# Editing a minibinder against the Cys-tRNA(Pro) deacylase YbaK/EbsC

The starting design was an 88-residue minibinder that laid its N-terminal loop and parts of four helices against an Actinomycetes Cys-tRNA(Pro) deacylase, the prolyl-tRNA editing enzyme YbaK/EbsC. All structures and effects on binding here were computed, not measured.

Target sequence: MTDQQPSNPALDALAASGLDYRIVRHGRVNSLEEAAKARGVEPGRIVKSMVVKTGDTYGLVLVPGLRKISWPKFRAALGVNKAAMPQADEARELTGFERGTITPFGTKTKLPVIADSHIGPGEVSIGAGEHGVTALLDAQAMFDYLGARVIDVTDEE

Starting binder: PPSSPGMTEKARVLMERLLSHPAVTEEEKAFVRAYFYMNYYNVDGGPDPAEAARAEAALKALEKKGKGSPEALEKFVKRKAKEDLGLN

Folding the sequences together gives this model.
Amino acid sequence: MTDQQPSNPALDALAASGLDYRIVRHGRVNSLEEAAKARGVEPGRIVKSMVVKTGDTYGLVLVPGLRKISWPKFRAALGVNKAAMPQADEARELTGFERGTITPFGTKTKLPVIADSHIGPGEVSIGAGEHGVTALLDAQAMFDYLGARVIDVTDEE
Amino acid sequence: PPSSPGMTEKARVLMERLLSHPAVTEEEKAFVRAYFYMNYYNVDGGPDPAEAARAEAALKALEKKGKGSPEALEKFVKRKAKEDLGLN
């Protein structure tokens, strides 16, 4: 799904979720700060979605803007010795989304979600399965819907 | 250069400066690519596909050599940028 008319499983999932959300569409941006302006949010309210591999299992980690994953905190939180990025093919196969469009909404395979505790309450933006297509919604409502575990897993960038 | 809306302007400029800096060897660029790939993979907006492929290949090659740990990559990039080249 790459064109403007075809169904988008992330948008379909959001529409079926019962969550209160709105969609913002914008063109290509070159930084977190530009994305924030285009979406009408502060940079720290942009939520980044990352697929992570832990041993033979996979998960999604939600990381707020201005922060990056702390691999030591993440490994400690999950009680694992190794964590890594999956190969692009693995991420696409698991989620159904191309690199740069990954979102917890509408993934092909249901993945456990960890949300960084620094995201905090209030409205956030999160990708919605297509470049430049984002959903704005309440962070706590999103975590509840996703069944997310909220854990401190980041450092400041 | 990759477009990465999940990356602060400061981080993006640093990446671009490191990848284009005349004092950074091709071998050292592999560490830089691997670091930025590992920390900004899956952000919306996505990098240029060709650069993403190069960065993924760089990370895989370093992992095969036992050099791709997140901590080692971060330490390398921070030292190279700040101590070696005086970049922020």
């Amino acid at each position: 799904m790459t064109d403007q008319q075809p169904s988008n499983p992330a948008l379909d999932a959001l529409a079926a979720s019962g969550l209160d959300y709105r969609i913002v569409r914008h063109g290509r941006v070159n930084s977190l700060e530009e994305a924030a302006k285009a979406r009408g949010v502060e940079p720290g309210r942009i939520v980044k979605s990352m697929v992570v591999k832990t041993g033979d299992t996979y998960g999604l980690v939600l990381v707020p803007g201005l922060r990056k994953i702390s691999w030591p905190k993440f490994r400690a939180a999950l009680g694992v010795n190794k964590a890594a990025m999956p190969q692009a093919d693995e991420a696409r196969e698991l989620t159904g989304f191309e690199r740069g469009t990954i979102t917890p909404f509408g993934t092909k395979t249901k993945l456990p979600v960890i949300a960084d505790s620094h995201i905090g309450p209030g409205e956030v933006s999160i990708g919605a399965g297509e470049h430049g297509v984002t959903a704005l919604l309440d962070a706590q409502a999103m975590f509840d819907y996703l069944g997310a575990r909220v854990i401190d897993v980041t450092d400041e960038e | 250069p990759p477009s990465s809306p999940g990356m602060t302007e400061k981080a993006r400029v640093l990446m671009e400066r490191l990848l284009s800096h005349p004092a950074v060897t091709e071998e050292e660029k592999a560490f830089v690519r691997a670091y930025f790939y590992m920390n900004y993979y899956n952000v919306d907006g996505g990098p240029d596909p060709a650069e993403a492929a190069r960065a993924e290949a760089a990370l895989k090659a370093l992992e095969k050599k036992g050099k791709g740990s997140p901590e080692a990559l971060e330490k390398f990039v921070k030292r190279k940028a700040k101590e070696d080249l005086g970049l922020n």

The loop made backbone hydrogen bonds with target L32. On helix 2, Y40 hydrogen-bonded to target E157, V43 rested against target K48, and M38 met target W71 and M85. On helix 4, E71 and D74's predecessor E74 formed salt bridges with target R75 and K68, respectively.

Residues belong to the binder unless marked as the target's, and the baseline means the best design so far.

## 1. T8S+V43Y+E74D

Per the model, T8S+V43Y+E74D enhanced recognition of the target, making this the baseline. Y43 kept valine's packing on target K48, added a hydrogen bond to it, reached target M50 and paired backbones with target G100, replacing G45 there. The longer, polar-tipped ring plausibly filled this site better. However, loop residue S8 also gained a hydrogen bond to target E157, and D74 kept the bridge to target K68, so no single edit could be credited.

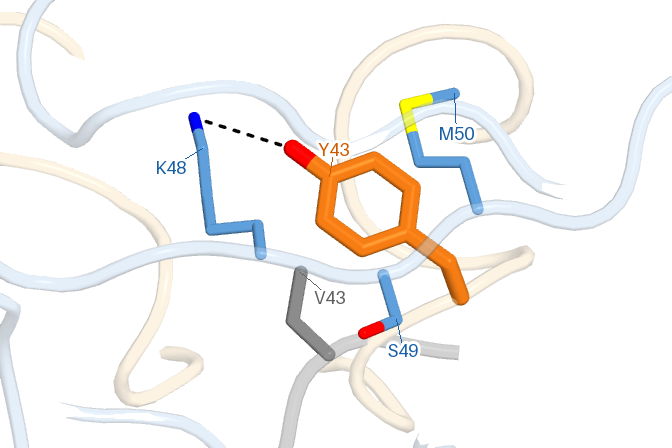
V43Y beside target K48, S49 and M50, with the old side chain gray, the new one orange and target residues blue. Here and below, any dashes link polar atoms that lie close in one sampled model; a bond that most other predictions lack is treated as absent in the text.

## 2. Y43A+E56Y+K60P

Following Y43A+E56Y+K60P, the modelled complex was less stable, and the baseline stayed. A43 lost the contacts with target K48, M50 and G100, and the binder shifted. Y56 settled against target Q87, but apparently could not compensate. Proline at 60 may also have strained helix 3.

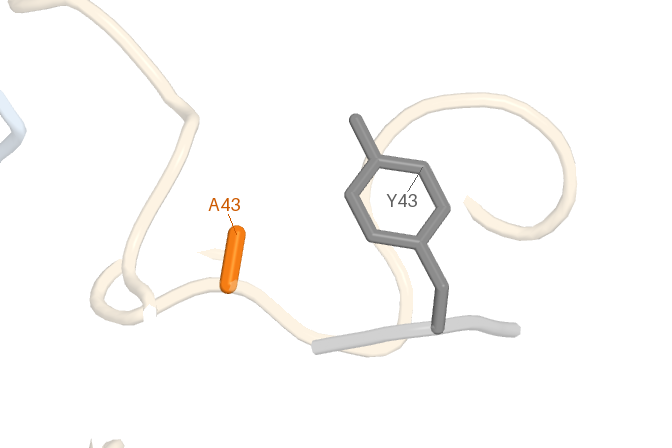
Y43A, with no target residue near enough to be drawn.

## 3. E56D+E71D

With E56D+E71D, predicted affinity held about steady, and neither edit was kept. Position 56 only grazed the target either way. D71 gave up packing on target W71 and P72 but retained the salt bridge to target R75, suggesting that charge mattered more than length here.

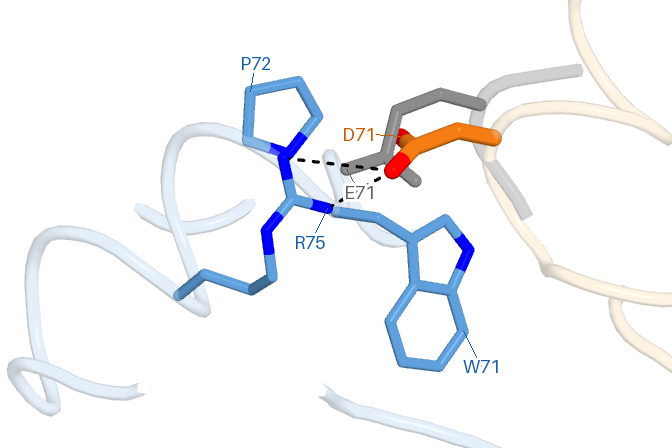
E71D beside target W71, P72 and R75.

## 4. P2K+S8E+A52N

By the model's estimate, P2K+S8E+A52N severely impaired recognition, and the set was dropped. The binder could not be placed reliably, leaving no new contacts to interpret. S8 had hydrogen-bonded to target E157, so charge repulsion from glutamate was a reasonable suspect. P2 had only skimmed the target, and A52 had made no lasting contact.

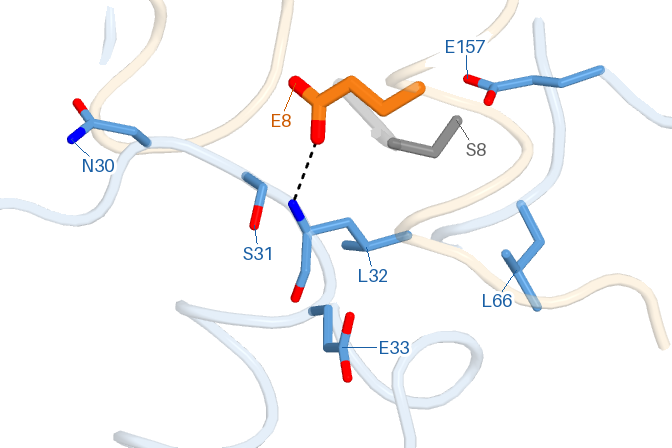
S8E with nearby target residues, including L32, E33 and E157.

## 5. D44Y+P70Y

After D44Y+P70Y, the computed complex was about equally stable, so the baseline stood. Y70 kept proline's contact with target W71, reached target P72 and hydrogen-bonded to target D155. Position 44, previously marginal, gained a backbone hydrogen bond to target R99, while N42 lost its bond to target P86. The added contacts brought no clear benefit.

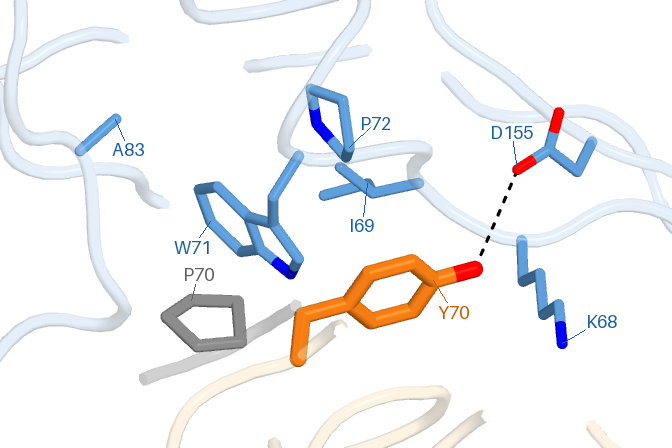
P70Y near target W71, P72 and D155.

## 6. P47S+L59A

When the binder carried P47S+L59A, its predicted affinity rose, and both edits entered the baseline. P47, in the loop after helix 2, had made no persistent contact. S47 packed against and hydrogen-bonded to target N30, and its backbone bonded to target R28. Serine offers a hydroxyl and a backbone NH that proline lacks, which probably suited this polar loop. Elsewhere, S4 paired backbones with target N30 and Y35 met target K68. Position 59 stayed off the interface, though an indirect effect remained possible.

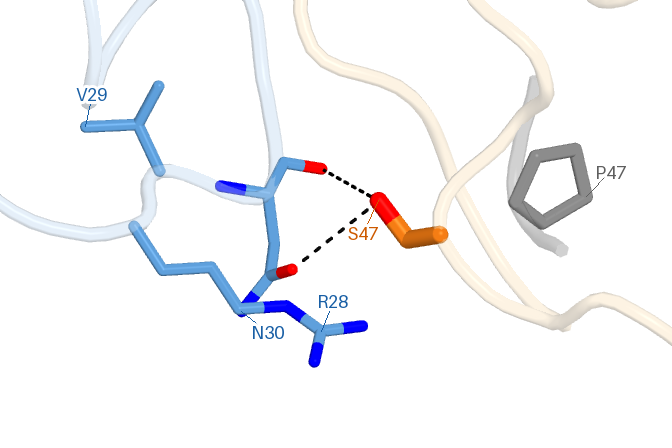
P47S beside target R28, V29 and N30.

## 7. S3G+M15Q

Per the model, S3G+M15Q left recognition essentially intact, and the baseline was unchanged. G3 lost serine's hydrogen bond to the backbone of target N30, while nearby P5 gained packing on target V29, perhaps an even trade. Neither residue at 15 engaged the target.

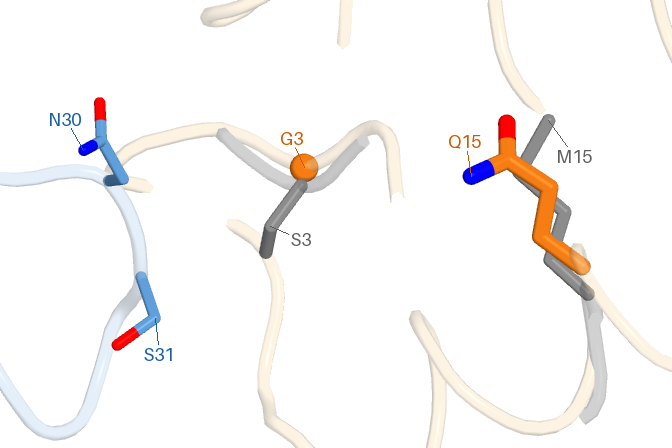
S3G and M15Q, shown with target N30 and S31.

## 8. Y43F+P70R

Following Y43F+P70R, the predicted complex was far less stable, and the pair was discarded. F43 still reached target M50 and G100 but traded target K48 and S49 for M85. R70 touched target W71 and M85, while M38 lost target W71 and Y35 lost target K68. The missing hydroxyl may have positioned the ring, or arginine may have disturbed a patch flanked by basic residues.

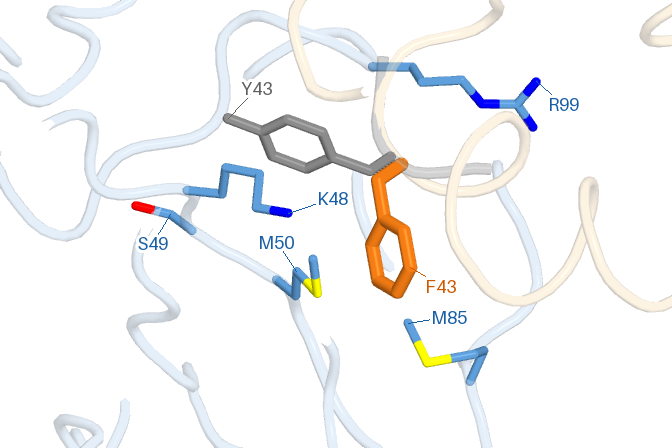
Y43F among target K48, S49, M50, M85 and R99.

## 9. Y40F+E71K

With Y40F+E71K, expected affinity fell, so the baseline remained. F40 still lay against target E157 but had no hydroxyl to bond with it. K71 replaced the salt bridge to target R75 with two neighbouring positive charges. Either loss could explain the decline.

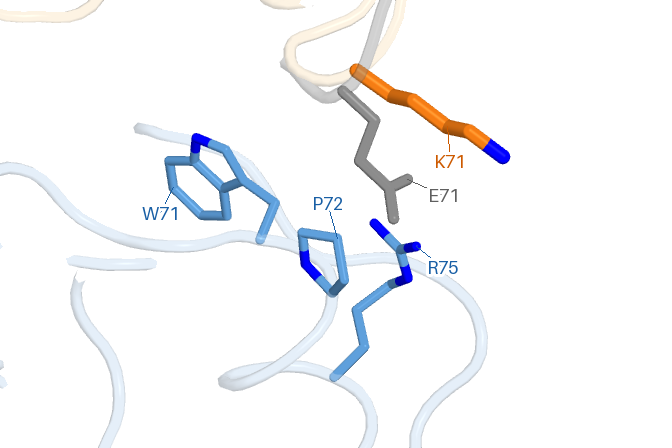
E71K next to target W71, P72 and R75.

## 10. K10L+Y40N+P70Y

In the model, K10L+Y40N+P70Y sharply impaired recognition and was rejected. The shorter N40 lost both packing and hydrogen bonding with target E157, the binder moved, and Y43 left target M50. K10 had been peripheral, and P70Y, still against target W71, had been tolerated in trial 5. That made Y40N the likeliest cause.

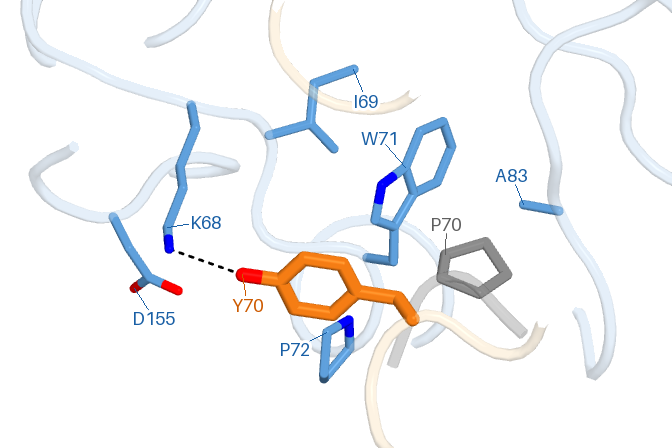
P70Y with surrounding target residues, including K68, W71 and P72.

## 11. G6N+M38V+E71K

After G6N+M38V+E71K, the modelled complex was much less stable, and nothing was carried forward. K71 again faced target R75, and the smaller V38 lost methionine's packing on target W71. N6 reached target K48, but S4 lost its backbone bond to target N30, perhaps because the loop needed glycine's flexibility.

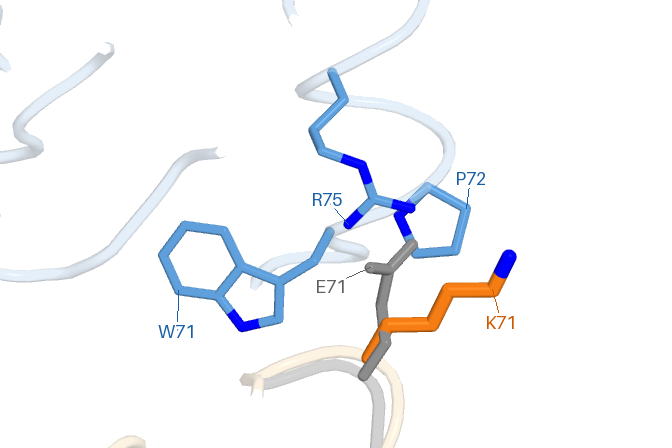
E71K alongside target W71, P72 and R75.

## 12. S3G+M38F+N42V

Once the binder carried S3G+M38F+N42V, its computed affinity rose, and this became the baseline. F38 packed on target M85 instead of target W71, while V42 largely gave up asparagine's contact with target M85. An aromatic ring against methionine is often favorable, which may explain the gain. G3 repeated the trade from trial 7, pointing toward the helix 2 edits without separating them.

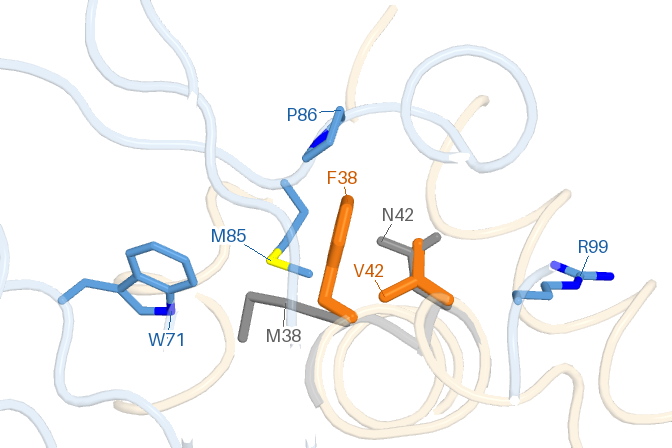
M38F and N42V near target W71, M85, P86 and R99.

## 13. E9A+Y40G

Per the model, E9A+Y40G greatly impaired recognition, and the baseline held. A9, on helix 1, removed a negative charge near target E33 while keeping its backbone bond there, which looked harmless. G40, however, lost target E157, and glycine tends to weaken helices. The binder shifted, separating P5 from target L32 and S47 from target N30. Y41 took over target E157, evidently without making up the loss.

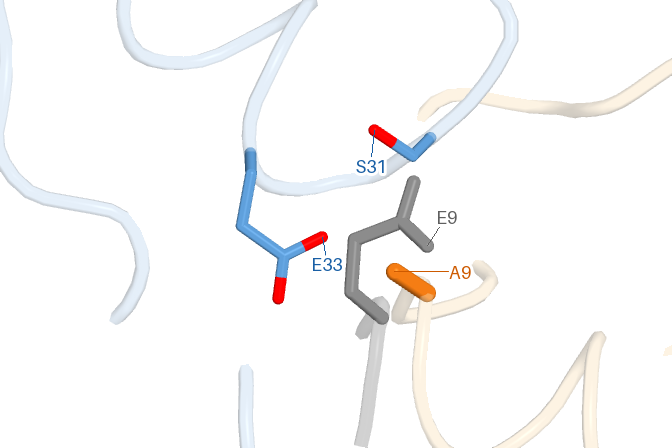
E9A beside target S31 and E33.

## 14. Y40E+E63P

Following Y40E+E63P, the predicted complex was less stable, and both edits were dropped. E40 only brushed target M50 and no longer engaged target E157, which would be expected to repel it. The binder moved, and S47 lost its hydrogen bond to target N30. Position 63 had little contact to lose, but proline may have distorted helix 3.

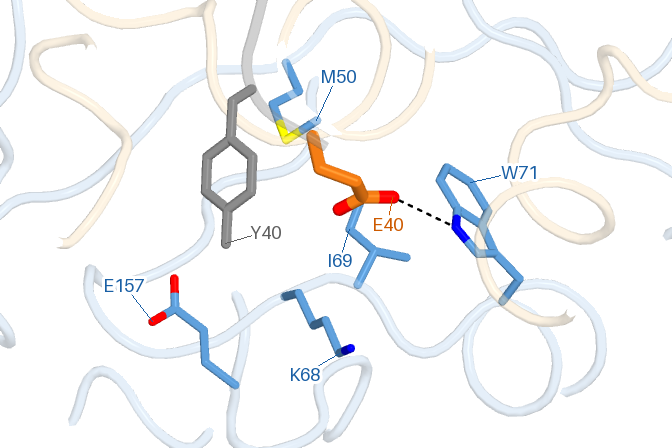
Y40E with target M50, K68, I69, W71 and E157.

## 15. S4I+E71T+D74E

With S4I+E71T+D74E, predicted affinity fell steeply, and the set was not kept. I4 preserved the backbone bond to target N30, although S47 stopped packing there. T71 lost the bridge to target R75 and the packing on target W71 and P72. E74 still paired with target K68 but also approached the acidic target D155. Lost attraction and added repulsion may both have contributed.

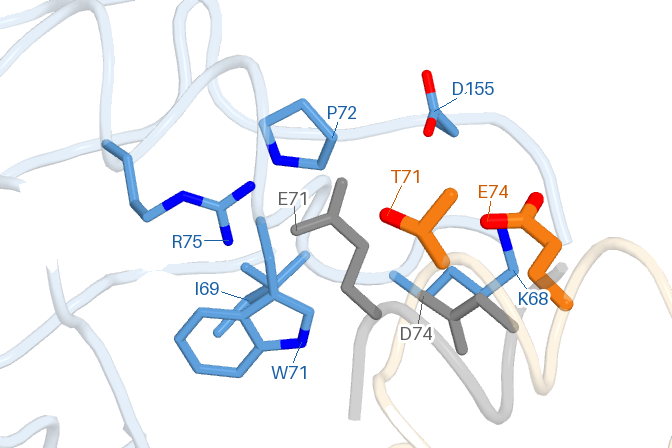
E71T and D74E near target K68, W71, P72, R75 and D155.

## What the predictions favor

The best design came from trial 12 and carried S3G+T8S+M38F+N42V+V43Y+P47S+L59A+E74D. Its interface was confidently modelled, and it was predicted to bind far better than the start.

Final binder: PPGSPGMSEKARVLMERLLSHPAVTEEEKAFVRAYFYFNYYVYDGGSDPAEAARAEAAAKALEKKGKGSPEALDKFVKRKAKEDLGLN

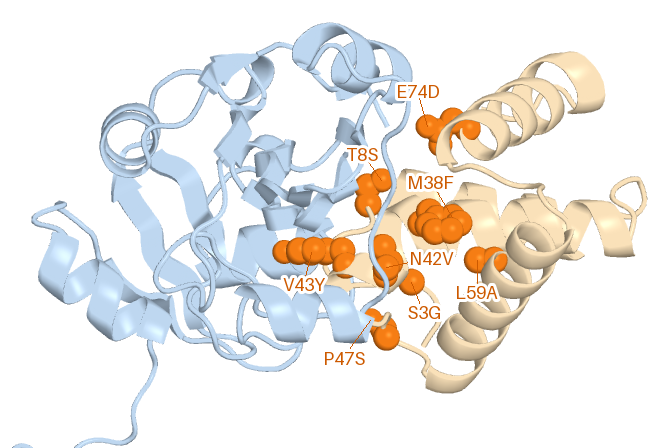
The final complex, with the target pale blue, the binder pale orange and side chains changed from the start as orange spheres.

Because edits always came in groups, individual preferences are inferences. On helix 2, the predictions favor tyrosine at 40 for target E157, tyrosine at 43 for target K48, and a large hydrophobic residue at 38 near target M85. On helix 4, they favor an acid at 71 for target R75 and aspartate at 74 for target K68. In the loops, they favor serines at 8 and 47 for target E157 and N30, along with intact backbone pairing to target N30 and L32.

They disfavor replacing either tyrosine, placing positive charge at 70 or 71, putting acids beside target E157, and introducing proline into helix 3.